# Antibody Fv designs against RsmD

The target was the 16S rRNA (guanine(966)-N(2))-methyltransferase RsmD: MIAGENRGRALKTVSGRMTRPTTDKVKESLFNMIGPYFNEGSVLDLYGGSGGLGIEALSRGADSAVFVDRAAAACRIISENVVHCGYSDRSRIYRLDALMALEKLAENGYTFDYIFLDPPYAKEHLVQDIERLLSRNLLNHQASIIAEHDVQVSLPESFGEALNVWKHRTYQGRTAITIYQFKKDNQGSDSL

Starting Fv (heavy chain H: and light chain L:, each numbered sequentially; target residues carry no prefix): VH: EVQLQESGPGLVQPSQSLSITCTVSGFSLSRRFIHWVRQSPGKGLEWLGVIKKKGSTKYNAAFISRLSISKDNSKSQVFFKMNSLQTNDTAIYFCVRDGPPQYGLAYWGQGTLVTVSA VL: DVLMTQTPLSLPVSLGDQASISCRSSQTLLGFDIHILLEWYLQKPGQSPKLLIYKASFRFSGVPDRFSGSGSGTDFTLKISRVEAADLGVYYCFQTVQEPFTFGGGTKLEIK

In silico complex, binder last:
Amino acid sequence: MIAGENRGRALKTVSGRMTRPTTDKVKESLFNMIGPYFNEGSVLDLYGGSGGLGIEALSRGADSAVFVDRAAAACRIISENVVHCGYSDRSRIYRLDALMALEKLAENGYTFDYIFLDPPYAKEHLVQDIERLLSRNLLNHQASIIAEHDVQVSLPESFGEALNVWKHRTYQGRTAITIYQFKKDNQGSDSL
Amino acid sequence: EVQLQESGPGLVQPSQSLSITCTVSGFSLSRRFIHWVRQSPGKGLEWLGVIKKKGSTKYNAAFISRLSISKDNSKSQVFFKMNSLQTNDTAIYFCVRDGPPQYGLAYWGQGTLVTVSA
Amino acid sequence: DVLMTQTPLSLPVSLGDQASISCRSSQTLLGFDIHILLEWYLQKPGQSPKLLIYKASFRFSGVPDRFSGSGSGTDFTLKISRVEAADLGVYYCFQTVQEPFTFGGGTKLEIK
């Protein structure tokens, strides 16, 4: 944990994953872009792993998180980390495939402000996930979609008339972060 | 702090409609679900329905033919309407906010008693 | 609809007793959530219901550790290790796995 109310607390990790864990430097950079602290907000950690991104957001003031992972071991580790940090009363953990989870979340009326996407297989899953988030109305108006991917993965600059790249950063170890937001007509006035 | 307050008619005659307004504070209706629950001597607690963040509704099948829930996010108000009341609709009616993320009935209004009597 | 059956309907106790309240569901309360979607509520006289237990076994904030929830499948139990006067009232179980959400019929905890 980098900052917030659980700063310095260690999280259990999931061994044997194909994806690289997000480093503390990448997490700090990411949260400096979208936060660094939140007054509120609903989080979706769609490829939960250890839950590190979702739990960090809760520690920084997000008010709820939904964690998704298809692996039973990951869901168990997320549950243990959530309990350890004191977030059981504001967390849900689904053991589902990502696209199936998006369908079920939409059927139940969920919407999110911060959506973390870090699929383990760096394929076209990111594009499919973002398209589903849009088509199923899972995004609050000011939502940020945060895609963590290999620098070699090419992502669209926009999704139709709805979303565009807000920020893009690259880091050591060939990690990139691409953040999408809804297109805005008047970007300065939203801050007042 | 989260607060919910129901305002209803108190007394209603059989076959008439019931309207209750739930006024909320401490959160935005665009970001939370509001449930309606009633409590009667004959049936205890009954979940009646929910209005979701974007305004869609789900109703208990036993009430779907006569129940309507709507809201005005800008006024922080939720509107409950039930038609064709009978004496067994006498109950305390509650509006209830969900807990994040949508678990439990975490925040309850004080309830409003509605008596259906000829 | 998921049927929730509570027993007993009334549970007379002396202060300091252990109390045990049962809830049975007509189907599993595991949806897509890895936790059981069962909750327990206490309604004290003249008050609105208050959340005690969520996810079958987790105590809500401010709930004393003399309350414990357990169970799996379709059978669930709320235990109170030492009943205090503040614990008197009606206890309800509640499921959120499937709409319409449903309550148990209630168990009244009262003085002998």

All structures and outcomes here were computed by structure prediction, and binding was never measured.

## Design 1: H:p.Gln102Trp + L:p.Phe58Trp

These swaps were predicted to be severely damaging. In CDR-H3, H:Trp102 kept the glutamine's backbone hydrogen bond to Arg92 and its contact with Tyr110, and also reached Val66. In CDR-L2, L:Trp58 lay against Val83 and Ser88, as phenylalanine had. Neighbours shifted, with H:Pro101 leaving Val66 and L:Tyr54 leaving Ser88, but the contacts did not explain so large a loss. The starting Fv remained the baseline.

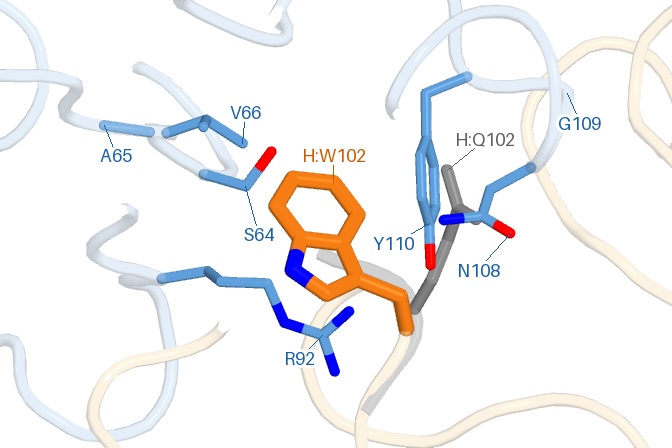
H:p.Gln102Trp near Val66, Arg92 and Tyr110, with the old side chain gray, the new one orange and target residues blue. These views use one predicted model apiece and draw its polar contacts as dashes; some don't hold up in repeat predictions, and the text doesn't count them.

## Design 2: H:p.Phe33Tyr + H:p.Tyr103Asp

Predicted binding was sharply reduced, and the baseline stood. H:Phe33 (CDR-H1) had rested on Asn108 and Gly109, and H:Tyr103 (CDR-H3) on Asp89. The new complex could not be placed reliably, so its contacts were unknown. An aspartate beside Asp89 may have been repelled, though the added hydroxyl on H:Tyr33 could also have mattered.

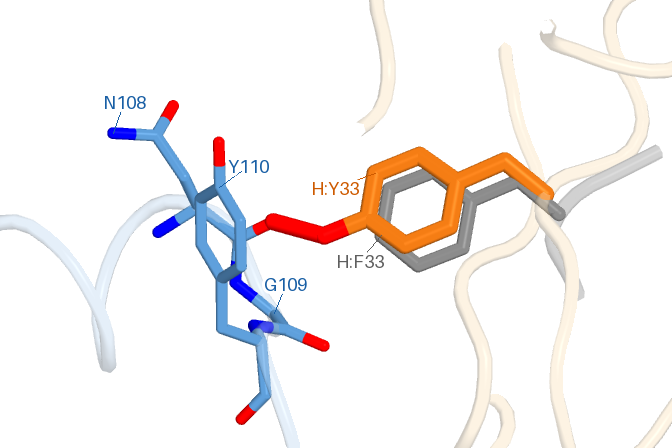
H:p.Phe33Tyr with Asn108, Gly109 and Tyr110.

## Design 3: L:p.Tyr54Pro + L:p.Phe58Ser

Predicted affinity fell, so neither swap was kept. Framework residue L:Tyr54 had covered Ser88 and Asp89 and hydrogen-bonded to the Asp89 backbone; proline made no lasting contact. L:Ser58 lost Val83 and only grazed Ser88. Removing both rings probably left this target loop and the adjoining helix poorly covered.

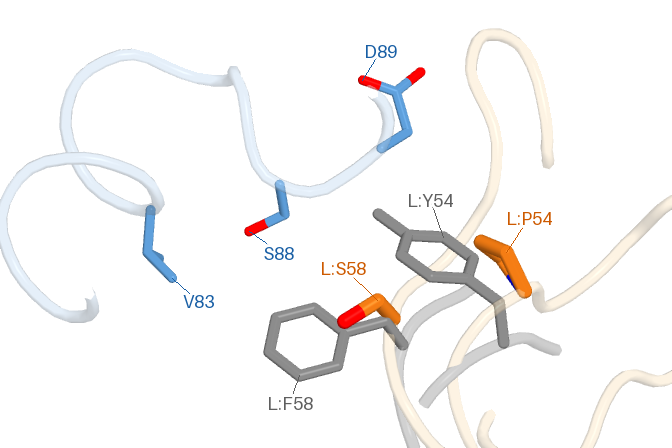
L:p.Tyr54Pro + L:p.Phe58Ser with Val83, Ser88 and Asp89.

## Design 4: H:p.Gly99Arg + H:p.Tyr103Pro

This CDR-H3 pair was predicted to strengthen binding and became the baseline. H:Gly99 had made no stable contact, whereas arginine reached Asp89 and formed a salt bridge. H:Pro103 sat against Arg92 instead of Asp89. H:Gln102 traded its bond to Arg92 for bonds to the Asp89 and Ser91 backbone. Charge pairing and a stiffer loop were both plausible causes, and could not be separated.

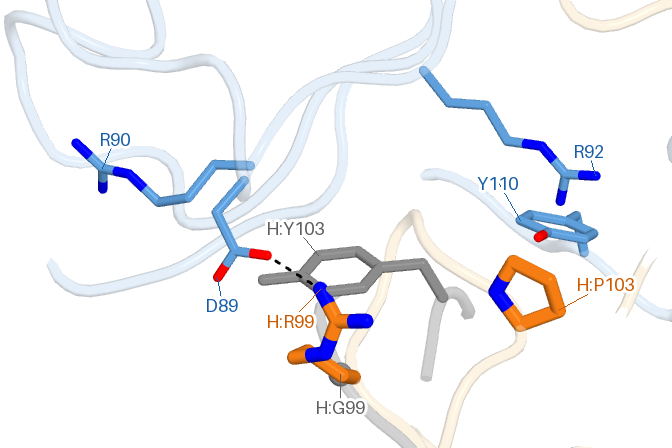
H:p.Gly99Arg + H:p.Tyr103Pro with Asp89, Arg90, Arg92 and Tyr110.

## Design 5: H:p.Ser30Arg + H:p.Pro101Tyr

Predicted affinity dropped steeply, and both swaps were discarded. H:Pro101 had nestled against Ser64, Ala65 and the Arg90–Arg92 stretch. Tyrosine lay instead on Ser42, Val66, Tyr110 and Phe112, and the salt bridge from H:Arg99 to Asp89 disappeared, suggesting that the large ring displaced CDR-H3. In CDR-H1, H:Arg30 touched the target's terminal Leu192, where serine had touched Asp190.

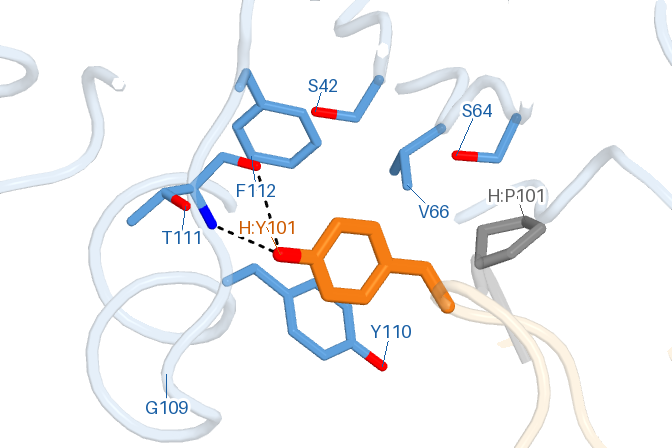
H:p.Pro101Tyr with Ser42, Val66, Tyr110 and Phe112.

## Design 6: H:p.Arg99Val + L:p.Asp33Glu

The pair was predicted to weaken binding and was not retained. H:Val99, short and uncharged, lost the salt bridge and hardly reached Asp89. In CDR-L1, L:Glu33 preserved the aspartate's salt bridge to Arg92 and added a hydrogen bond to Tyr94. Losing the arginine seemed the likelier cause, although the longer acid may have disturbed its own loop, since L:His35 changed partners.

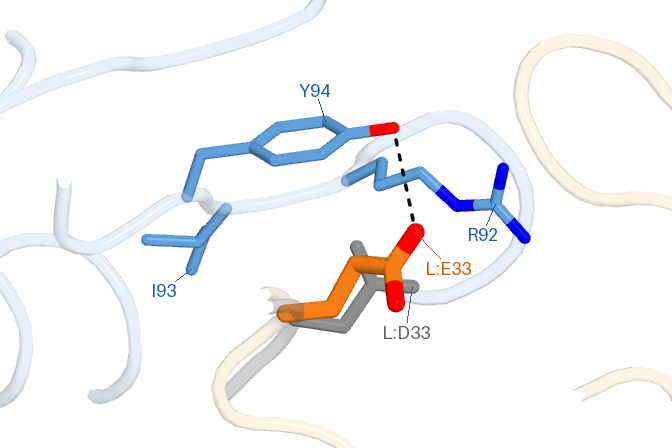
L:p.Asp33Glu with Arg92, Ile93 and Tyr94.

## Design 7: L:p.Ile34Gln + L:p.Phe58Tyr

A large loss of affinity was predicted, leaving the baseline in place. L:Ile34 (CDR-L1) had leaned on Cys75 and Ile93 and paired its backbone with the strand at Ile93. Glutamine kept none of this, and L:Tyr58 came away from Val83 and Ser88. Both swaps put polar groups at largely nonpolar contacts, which may have unseated the light chain.

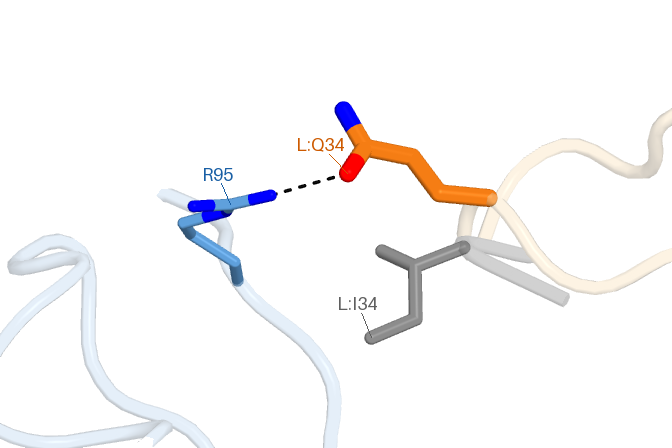
L:p.Ile34Gln near Arg95, with the old binder superposed on the new pose.

## Design 8: L:p.Tyr54Asn + L:p.Phe58His

Predicted binding was reduced, and the baseline was kept. L:Asn54 only brushed Asp89, without the tyrosine's hydrogen bond, while L:His58 lost Val83 and skimmed Ser88. The H:Arg99 salt bridge also went. As in design 3, smaller side chains apparently could not replace the broad faces of the original rings.

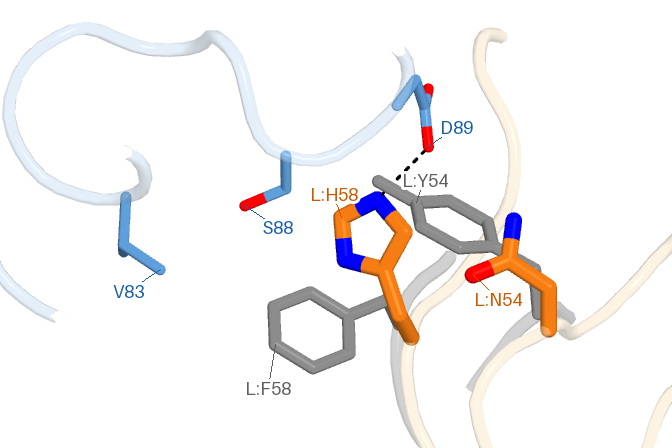
L:p.Tyr54Asn + L:p.Phe58His with Val83, Ser88 and Asp89.

## Design 9: H:p.Lys52Leu + H:p.Pro101Leu

These swaps were predicted to be damaging and were dropped. In CDR-H2, H:Lys52 had rested on Asn108, but leucine only grazed Asn108 and Gly109. H:Leu101 gained Val66 while losing Arg90, Ser91 and the proline's backbone hydrogen bond to Tyr110. Extra hydrophobic bulk apparently did not make up for a poorer fit at one or both sites.

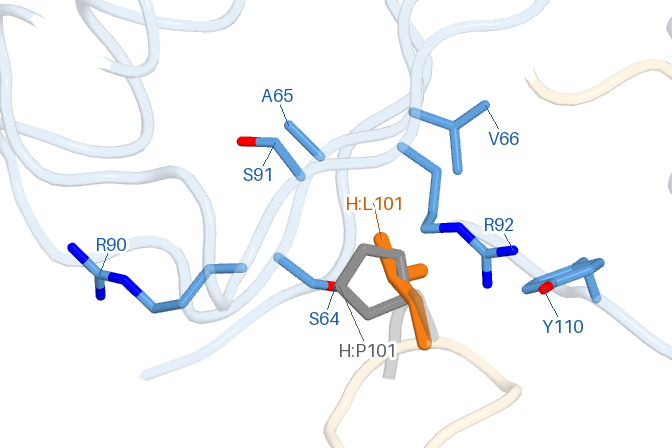
H:p.Pro101Leu with Ser64, Val66, Arg90, Ser91, Arg92 and Tyr110.

## Design 10: H:p.Gln102Gly + L:p.Ile34Val

This pair was predicted to be tolerated, with binding essentially unchanged, and design 4 stayed the baseline. L:Val34, also branched and nonpolar, reproduced the isoleucine's contacts with Cys75 and Ile93, including the backbone pairing. H:Gly102 gave up the bonds to Asp89 and Ser91, and H:Arg99 exchanged its salt bridge for a bond to the Asp89 backbone. Neither the glutamine side chain nor that salt bridge therefore seemed essential.

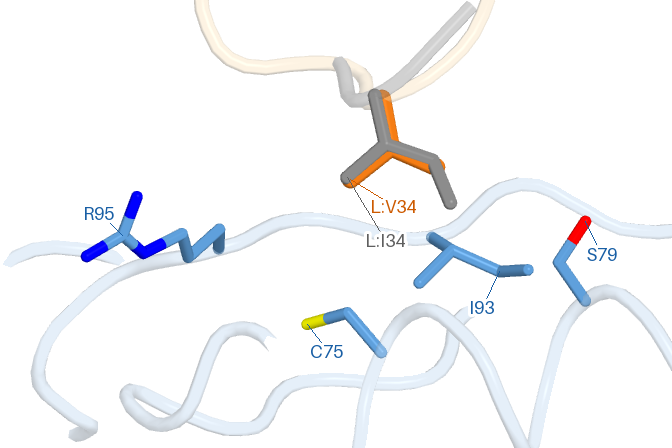
L:p.Ile34Val with Cys75, Ser79, Ile93 and Arg95.

## Design 11: H:p.Lys52Phe + H:p.Gly104Glu

Predicted affinity rose, and both swaps entered the baseline. H:Phe52 extended the lysine's contact with Asn108 to Gly109; a flat ring plausibly suited this helix end, where glycine leaves the backbone exposed. Nearby, H:Lys54 moved its hydrogen bond from the backbone of Asn137 to the side chain. H:Glu104 (CDR-H3), like the glycine, made no persistent contact, though an indirect contribution remained possible. The gain came despite loss of the H:Arg99 salt bridge.

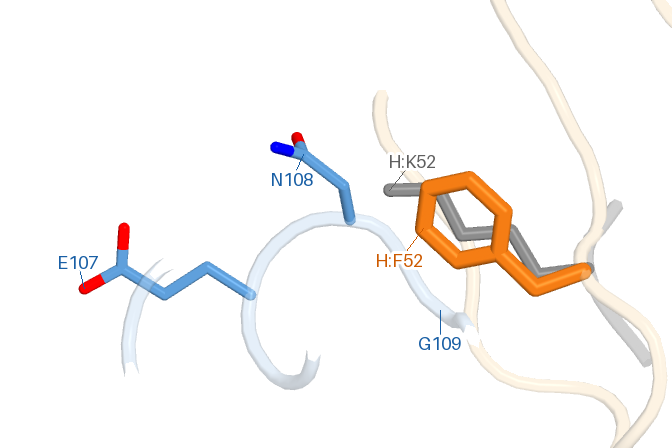
H:p.Lys52Phe with Glu107, Asn108 and Gly109.

## Design 12: H:p.Pro101Phe + L:p.Phe58Met

The swaps were predicted to weaken binding greatly and were rejected. H:Phe101 touched more of the target than proline, adding Ala65 and Val66, but lost the backbone bond to Tyr110. Flexible L:Met58 lost Val83 and scarcely met Ser88. A new salt bridge between H:Glu104 and Arg92 did not rescue the design. Proline's shape and the light-chain ring may each have mattered more than the added contact.

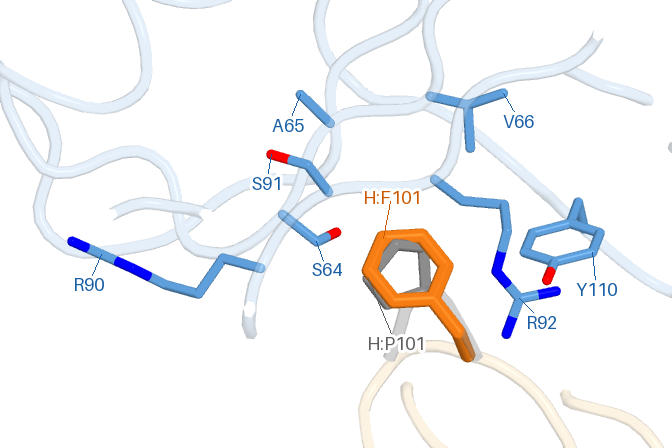
H:p.Pro101Phe with Ser64, Ala65, Val66, Arg92 and Tyr110.

## Design 13: H:p.Phe52Leu + L:p.Lys55Ser

Predicted binding was much reduced, so the baseline held. H:Leu52 kept Gly109 but lost Asn108. L:Lys55 (CDR-L2) had donated hydrogen bonds to the backbone of Ser88 and Ser91, and serine, probably too short to reach, made no stable contact. Either loss could have driven the result.

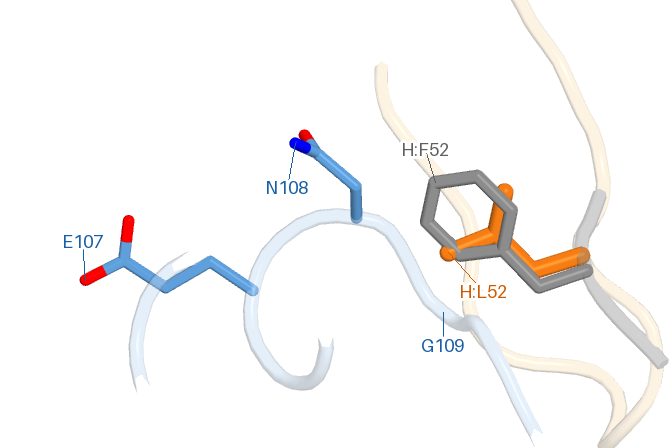
H:p.Phe52Leu with Glu107, Asn108 and Gly109.

## Design 14: H:p.Lys54Asp + H:p.Arg99Asn

Predicted affinity declined, and the swaps were set aside. H:Lys54 (CDR-H2) had lain along Thr111 and Asn137, hydrogen-bonding to Asn137 and the Leu139 backbone. Aspartate, shorter and unable to donate such bonds, disengaged. H:Asn99 kept the arginine's bond to the Asp89 backbone, though not its packing, so the lysine looked the greater loss.

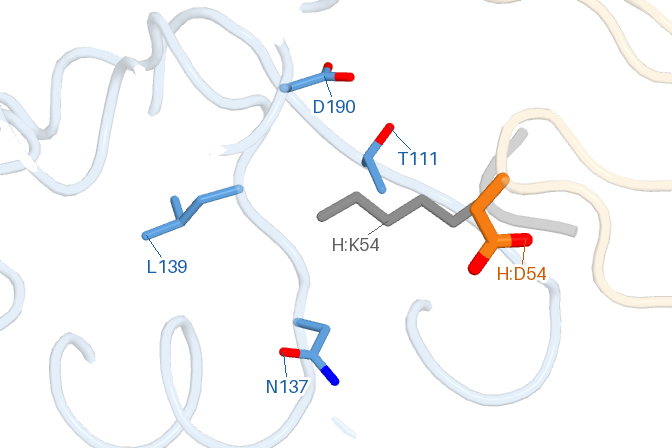
H:p.Lys54Asp with Thr111, Asn137, Leu139 and Asp190.

## The final design

Design 11 was the best overall, carrying H:p.Lys52Phe + H:p.Gly99Arg + H:p.Tyr103Pro + H:p.Gly104Glu. Its predicted binding was greatly improved over the start, and its interface was modelled with confidence.

Final sequence: VH: EVQLQESGPGLVQPSQSLSITCTVSGFSLSRRFIHWVRQSPGKGLEWLGVIFKKGSTKYNAAFISRLSISKDNSKSQVFFKMNSLQTNDTAIYFCVRDRPPQPELAYWGQGTLVTVSA VL: DVLMTQTPLSLPVSLGDQASISCRSSQTLLGFDIHILLEWYLQKPGQSPKLLIYKASFRFSGVPDRFSGSGSGTDFTLKISRVEAADLGVYYCFQTVQEPFTFGGGTKLEIK

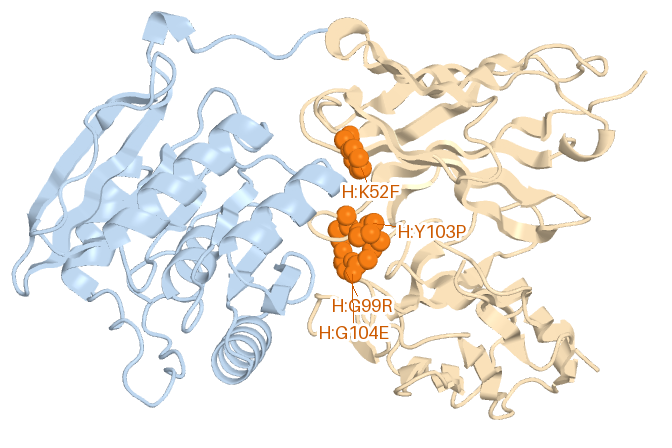
The whole final complex, with the target pale blue, the binder pale orange and side chains that differ from the start as orange spheres.

## What the predictions favored

Swaps always came in pairs, so preferences at single positions were inferences.

At the centre, the predictions favored compact H:Pro101 against Ser64 and Arg90–Arg92, a long hydrogen-bond donor such as H:Arg99 at Asp89, and an acid at L:33 facing Arg92. H:Pro103 and H:Glu104 accompanied the gains, while H:102 could shrink to glycine.

The light chain did best with isoleucine or valine at L:34 against Cys75 and Ile93, and with L:Tyr54, L:Lys55 and L:Phe58 over Val83 and the Ser88–Ser91 stretch. On the heavy-chain side, the predictions favored a ring at H:52 over Asn108 and Gly109, and lysine at H:54 reaching Asn137 and Leu139. The salt bridges from H:Arg31 to Glu40 and Asp113 and from H:Arg32 to Asp63, and the bonds from H:Lys53 to Thr111, belonged to the final interface but were never tested by a swap.

The predictions argued against larger residues at H:101, small residues at L:54 or L:55, glutamine at L:34, leucine at H:52, and aspartate at H:54 or H:103. Every design that replaced L:Phe58, even with another aromatic, had lower predicted affinity.